Researcher: The surface to be covered belongs to a nuclear transport factor 2 family protein from Aeromicrobium. It mixes oily side chains from a helix and neighbouring strands with several glutamates and a few arginines. The binder is a nanobody.

Target sequence: MLARGMRMTTCAMALAGALLLGGCGGDDGSDTPTTTTPTPTASAQDEAVAVLEAYWDERVRVETSGAYDTADFSRTLAPSETEPMLARYAQFEAGNFRRTGEPELRDYTATVDGTSAIATVCVNEDKWGAEADGEVVEPEAAGWYASSHRLEQTDGTWLIVGEADTPSGISC
Starting nanobody: EVKLVESGGGLVQPGGSLRLSCAASGSLSRFSYMGWYRQTPGKQRDLVADIYLGVLKNYGDSVKGRFTISRDNTKNTVYLQMNSLKPEDTAVYYCYGRARNGKEYWGQGTQVTVSS

Backbone model:
Amino acid sequence: MLARGMRMTTCAMALAGALLLGGCGGDDGSDTPTTTTPTPTASAQDEAVAVLEAYWDERVRVETSGAYDTADFSRTLAPSETEPMLARYAQFEAGNFRRTGEPELRDYTATVDGTSAIATVCVNEDKWGAEADGEVVEPEAAGWYASSHRLEQTDGTWLIVGEADTPSGISC
Amino acid sequence: EVKLVESGGGLVQPGGSLRLSCAASGSLSRFSYMGWYRQTPGKQRDLVADIYLGVLKNYGDSVKGRFTISRDNTKNTVYLQMNSLKPEDTAVYYCYGRARNGKEYWGQGTQVTVSS
């Protein structure tokens, strides 16, 4: 029934929630993934979070720049979710719409059940304004809210397949 | 609790005008989308118009050019100005809001009847 009100993520990387042992902050410590079966562990949670974070980062980049034709959700959204997102961006482009400033994003988390997950981030859009066709709307205080998405893993790749209700116990 | 209350419906002749109002019980800033849907018996609700973040307006094809959506944040009210009304515009009109957290709110509906 309803249009999808969607958001952007802050970080492009790195589905490898790699843990480096030994105090290095580098990104090359965890190498070849060896698992052929998803493990419902901290690693799976880290991967689901990374997908949600990358999704938000791409949205923020594209919606703030207005460069909608550069949007790439191939590593974060299932095809069934990508099509509506791109259609919405065509509407944004036709309306000369873009966001201004940045949202605040914090407290990424995920709950994993086999090859399914719900990932959540706390969002505050009070500093993330908007404009269209020369009209500017300054951000209005609405405070923090939880944004939750359902993810599915296929062949080792987690992708967002839709919105989800926020799990109980999460408070933003 | 957020509540949306419509007003301004009624009976009008073809070619006439009506203005619908939707008063919210709280600040409009909590909504990402606000707007209007309509429903005729036996059919699903159809989008009439909405406004995203107070700036980006969208209209259903059958009303584009005839209807105008607007909002007044000081009155916490969204308006639908309906001009050049046709019998096909006869429906129950619902105010709709989608909060930034995805929660959806519907008004009770107001009848618009355009007699031919």

How does the starting design sit on that surface?

Modeller: Mostly through its CDR2 and CDR3 loops, numbering each chain sequentially. In CDR2, Y52, L53, V55 and L56 cover an oily patch: F92 on a target helix, and F97, A130, A132 and V137 on strands. In CDR3, R98 forms a salt bridge with the target's E163, and R100 forms one with E125. In CDR1, S29 meets the E140 loop, where framework N73 also hydrogen-bonds. Every structure and every binding effect here is a model's computation, not a laboratory measurement, so real binding remains unknown. The starting design is the first reference.

Researcher: Take V55W with R100I. What do the old residues touch?

Modeller: V55 packs against F97, A132 and V137. R100 pairs with E125 and rests on Y145, though it also lies near the like-charged R99. The double mutant is predicted to bind much more weakly, so the reference stays. The model cannot place either new side chain with confidence. Isoleucine has no charge to offer E125, and tryptophan is far bulkier than valine, but this round can't separate the two.

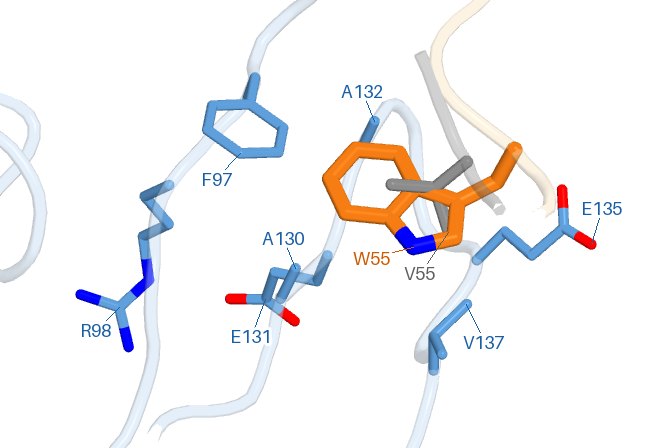
V55W laid onto the earlier design's pose, near target residues F97, A132 and V137; the old side chain is gray, the new one orange and the target's residues blue. The close-ups each come from a single predicted structure, whose polar contacts are dashed; the description keeps to bonds found in a majority of the models.

Researcher: And V55I alone, at that same contact with F97, A132 and V137?

Modeller: It is expected to hurt binding badly, and the reference is unchanged. No reliable placement emerges for I55. Isoleucine is as oily as valine and only slightly larger, so the likely problem is room rather than polarity.

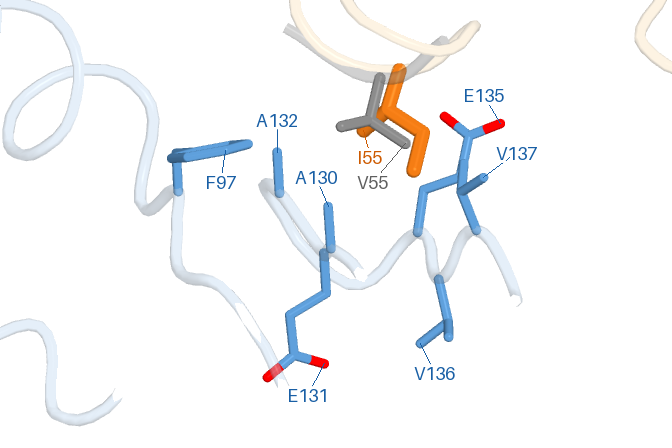
V55I laid onto the earlier design's pose, with target residues F97, A132 and V137 among those drawn.

Researcher: Now R100Y. The arginine holds E125 and packs on Y145. What does tyrosine do there?

Modeller: It is predicted to bind far worse, and the reference is kept. The new contacts are uncertain. Tyrosine could still offer a ring to Y145, but it has no positive charge for E125, which probably matters.

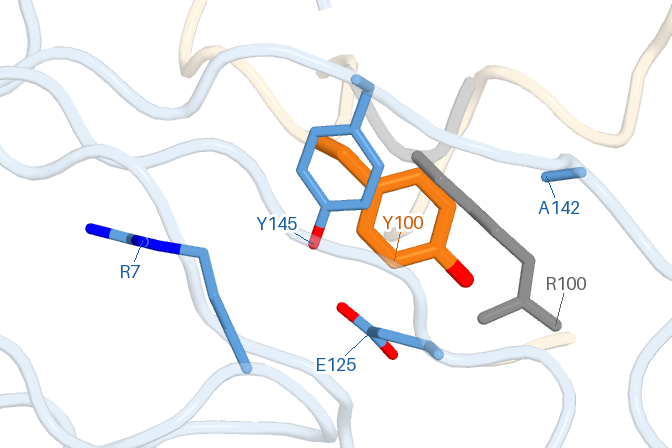
R100Y in close-up, with target residues E125, A142 and Y145.

Researcher: What about R100Y together with E104V? Does E104 touch anything?

Modeller: E104, also in CDR3, has no steady contact with the target; R100 has the contacts just described. The pair is predicted to bind much more weakly, and the reference stands. Neither new residue is placed confidently. R100Y alone already gives a large predicted loss, so E104V evidently doesn't rescue it, but its own effect is unknown.

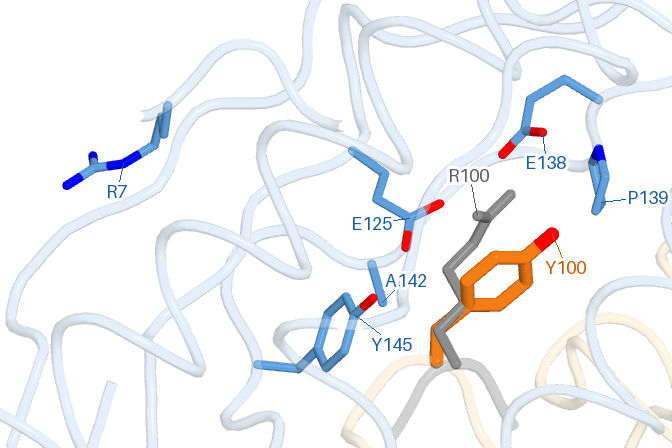
R100Y from the round that pairs it with E104V, with target residues E125, E138 and Y145.

Researcher: S29L with R100W, then. That changes CDR1 and CDR3 at once.

Modeller: S29 hydrogen-bonds to E140 through its backbone and to the backbone of A141 through its side chain; R100 pairs with E125. With both replaced, binding is expected to suffer severely, and the reference remains. The model settles on no clear contacts for L29 or W100. Both replacements are oily where the old residues make polar contacts, a plausible reason, though the shares can't be divided.

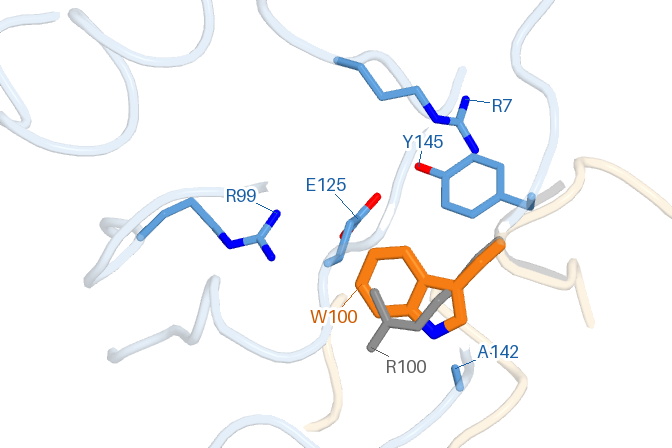
R100W laid onto the earlier design's pose, with target residues R99, E125 and Y145.

Researcher: L28T with L53P?

Modeller: L28 only grazes E140, while L53 packs on F97, R99 and A130. The combination is predicted to bind far more weakly, and the reference holds. Neither replacement has a dependable position. Proline is smaller than leucine and stiffens the backbone, so L53P may cost both packing and loop shape; L28T can't be ruled out as a contributor.

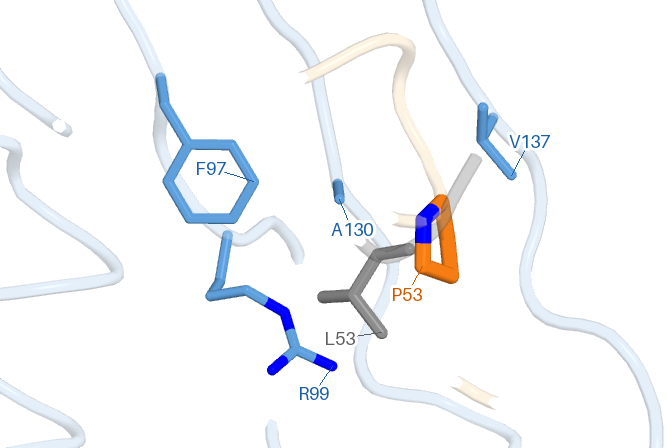
L53P laid onto the earlier design's pose, beside target residues F97, R99 and A130.

Researcher: R100K keeps the positive charge opposite E125. Is that enough?

Modeller: Apparently not: it is predicted to bind much worse, and the reference is retained. The lysine's contacts can't be read with confidence. Charge alone therefore doesn't explain this position. Arginine's larger, flat charged group may matter, both for E125 and for packing on Y145.

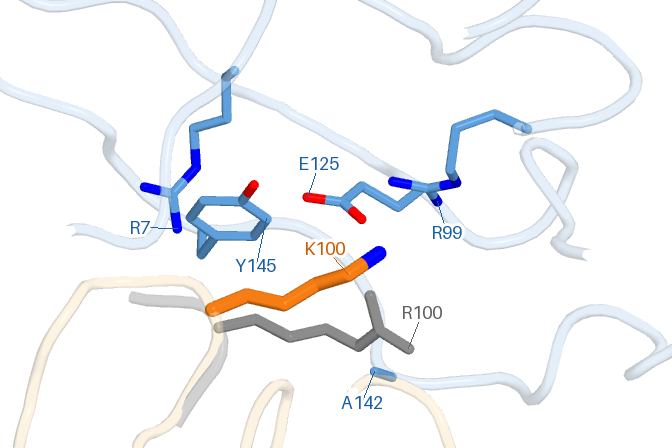
R100K laid onto the earlier design's pose, with target residues R99, E125 and Y145.

Researcher: L28F with L56G. L56 sits in the oily patch, doesn't it?

Modeller: Yes, against F92 and F97, while L28 makes only its slight contact with E140. Together the mutations are expected to hurt binding greatly, and the reference is not replaced. The model gives no trustworthy contacts for either. Glycine has no side chain to cover the two phenylalanines, a likely part of the loss, though L28F is untested alone.

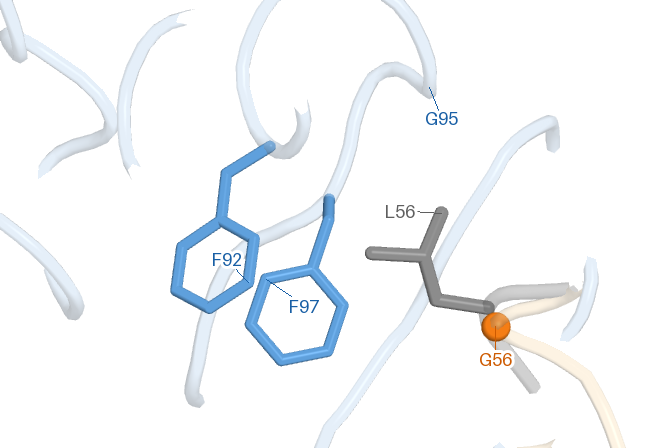
L56G laid onto the earlier design's pose, beside target residues F92, G95 and F97.

Researcher: Back to V55, against F97, A132 and V137. What about V55H?

Modeller: It is predicted to bind more weakly, a clear loss but a smaller one than with V55I. The reference is the same. H55 has no firmly predicted contacts. Histidine is larger and more polar than valine, and either could count against it; size alone, however, doesn't explain why isoleucine fares worse.

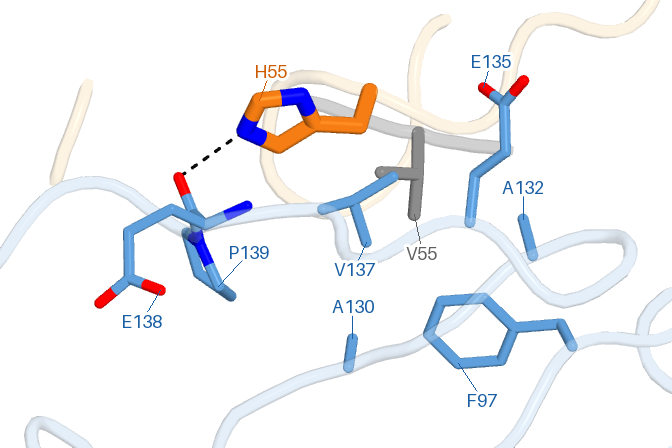
V55H in close-up, with target residues F97, A132, E135 and V137.

Researcher: R100Y again, now with N101D?

Modeller: R100 has its E125 and Y145 contacts; N101 just brushes Y145 and A146. The double mutant is predicted to bind far more weakly, leaving the reference in place. Neither residue gets a confident position. The pair swaps a positive charge for a neutral ring and adds a negative one, a poor match for nearby E125. N101D's own share is unknown.

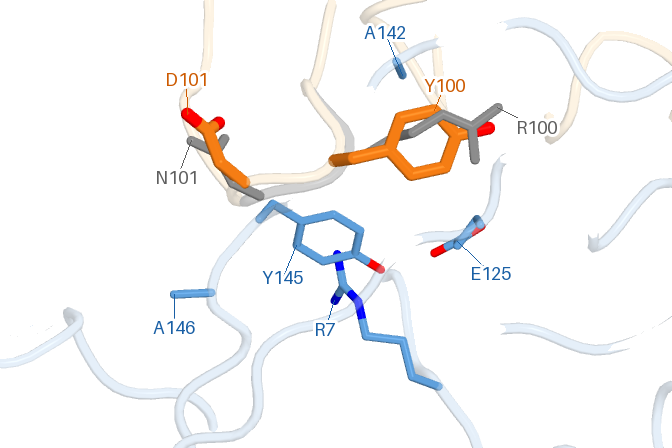
R100Y and N101D laid onto the earlier design's pose, with target residues E125, Y145 and A146.

Researcher: Y52S, in CDR2?

Modeller: Y52 packs on F92 and F97. Serine there is expected to weaken binding severely, and the reference carries on. No clear contacts are predicted for S52. It is small and polar, so it probably leaves the two phenylalanines poorly covered.

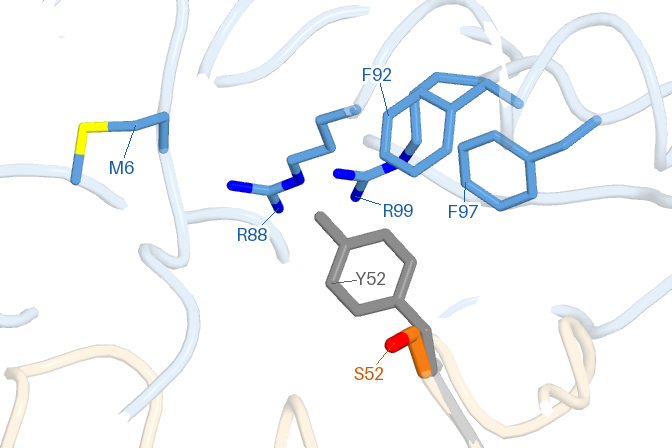
Y52S laid onto the earlier design's pose, with target residues F92 and F97 among those drawn.

Researcher: S29A with Y33W, both in CDR1?

Modeller: S29 makes its hydrogen bonds at E140 and A141; Y33 makes only light contact with R4 and R88. This pair is predicted to bind better, and it becomes the new reference. The whole pose shifts: A29 has no steady contact, W33 touches F92 lightly, and the binder's R30 now packs on A142. Tryptophan's large aromatic surface suits F92, but the mutations come together, so neither earns the credit alone.

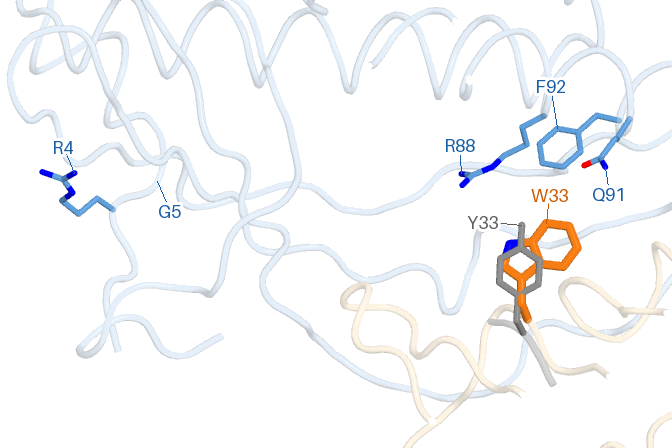
Y33W in close-up, with target residues R88, Q91 and F92.

Researcher: On that new reference, G54A?

Modeller: G54 lightly touches E135 and V137. The mutant is predicted to bind about equally well, so it is not adopted. A54 keeps a faint contact with V137, and R100 no longer lies close to the like-charged R99. An added methyl group is a small change, which fits the flat result.

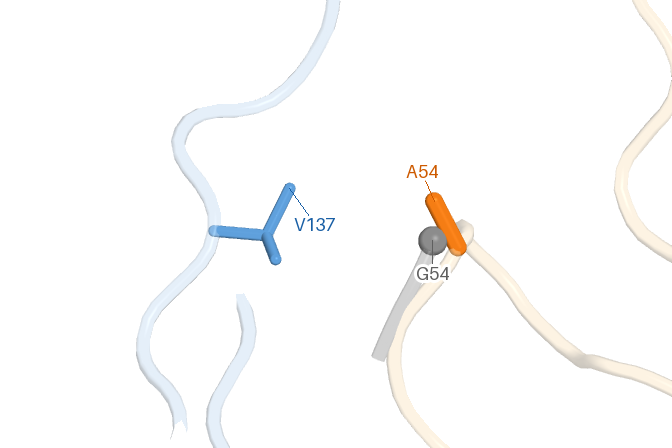
G54A in close-up, beside target residue V137.

Researcher: Y52H with L53F?

Modeller: Y52 covers F92 and F97; L53 covers F97, R99 and A130. Changing both is predicted to weaken binding greatly, and the S29A and Y33W design remains the reference. Neither new ring is placed with confidence. Histidine is smaller and more polar than tyrosine, and phenylalanine is bulkier than leucine, so either may fit poorly.

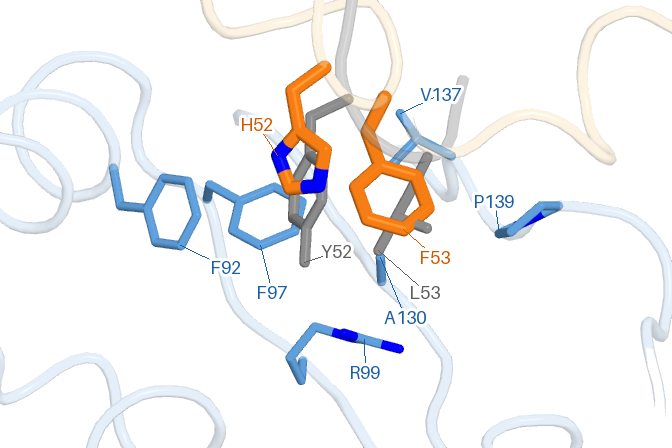
Y52H and L53F in close-up, with target residues F92, F97, R99 and A130.

Researcher: Y52F only removes a hydroxyl from the residue on F92 and F97. How does that fare?

Modeller: Much worse, by prediction, and the reference doesn't change. F52 has no confident contacts. An aromatic ring is evidently not sufficient; the hydroxyl seems to matter, though the listed contacts don't show why.

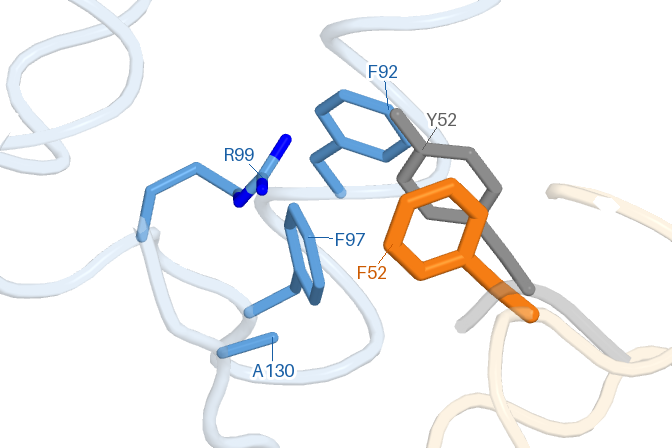
Y52F laid onto the earlier design's pose, with target residues F92, F97, R99 and A130.

Researcher: R98K, at the salt bridge with E163?

Modeller: It is predicted to bind far more tightly, and it becomes the reference, joining S29A and Y33W. K98 makes the same salt bridge with E163. Lysine keeps the needed charge, but the contacts don't explain so large a gain.

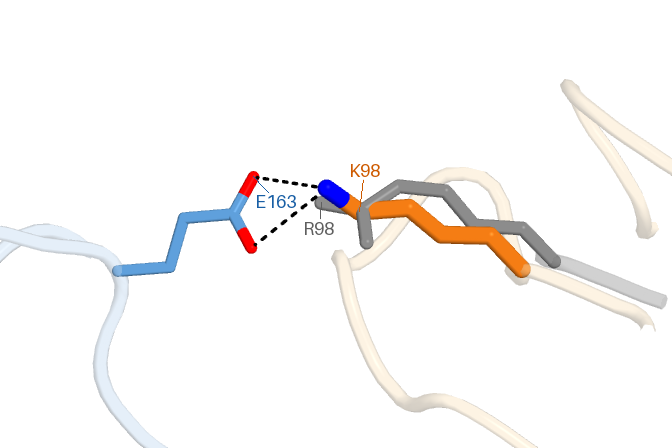
R98K in close-up, beside target residue E163.

Researcher: And Y52D, again facing F92 and F97?

Modeller: It is expected to hurt binding badly, so the reference stays. D52 can't be placed reliably. A small, negatively charged side chain is a poor partner for two phenylalanines.

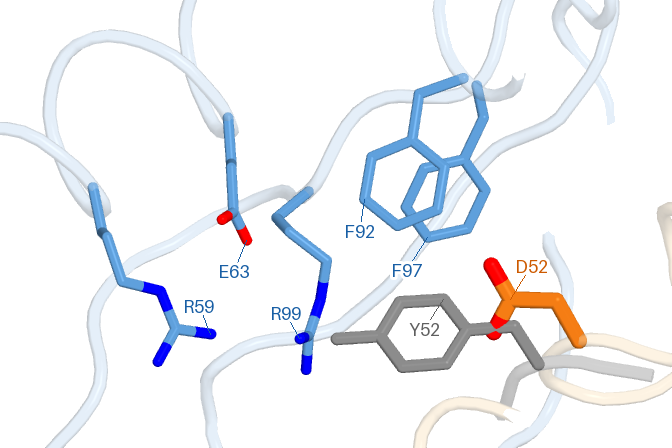
Y52D in close-up, laid onto the earlier design's pose, with target residues E63, F92 and F97.

Researcher: Which design is best overall, then?

Modeller: The one carrying S29A, Y33W and R98K, predicted to bind far more tightly than the start.

Final sequence: EVKLVESGGGLVQPGGSLRLSCAASGSLARFSWMGWYRQTPGKQRDLVADIYLGVLKNYGDSVKGRFTISRDNTKNTVYLQMNSLKPEDTAVYYCYGKARNGKEYWGQGTQVTVSS

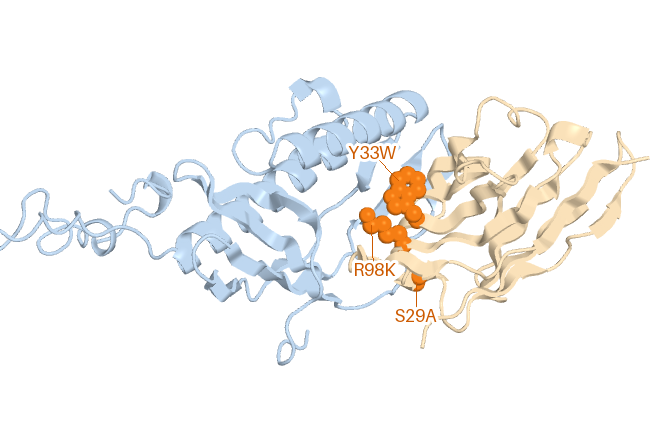
The whole final complex, with the target pale blue, the binder pale orange and the side chains that differ from the start shown as orange spheres.

Researcher: So what does this target want from a binder?

Modeller: The predictions favor an oily CDR2 surface over F92, F97, A130, A132 and V137. Keep V55: tryptophan (tested only with R100I), isoleucine and histidine, all larger, all lose. Keep Y52 too, since serine, aspartate and even phenylalanine fare much worse, as does histidine alongside L53F. Leucine looks suitable at 53 and 56, but the changes there were always paired, so that advice is less certain.

The glutamates call for positive charge, and the choice matters. At 98, lysine is strongly favored over arginine opposite E163. At 100, arginine is favored: in the final model it bridges E125 and E140 and packs on A142 and Y145, and lysine, tyrosine and, in paired rounds, isoleucine and tryptophan all do far worse.

In CDR1, alanine at 29 and tryptophan at 33 are favored as a pair. In the final model A29 packs on E140 and A142, and W33 on R88 and F92. Position 54 tolerates alanine without gain. What to avoid, then, is extra bulk at 55, any of the tested swaps at 52, and loss of arginine at 100.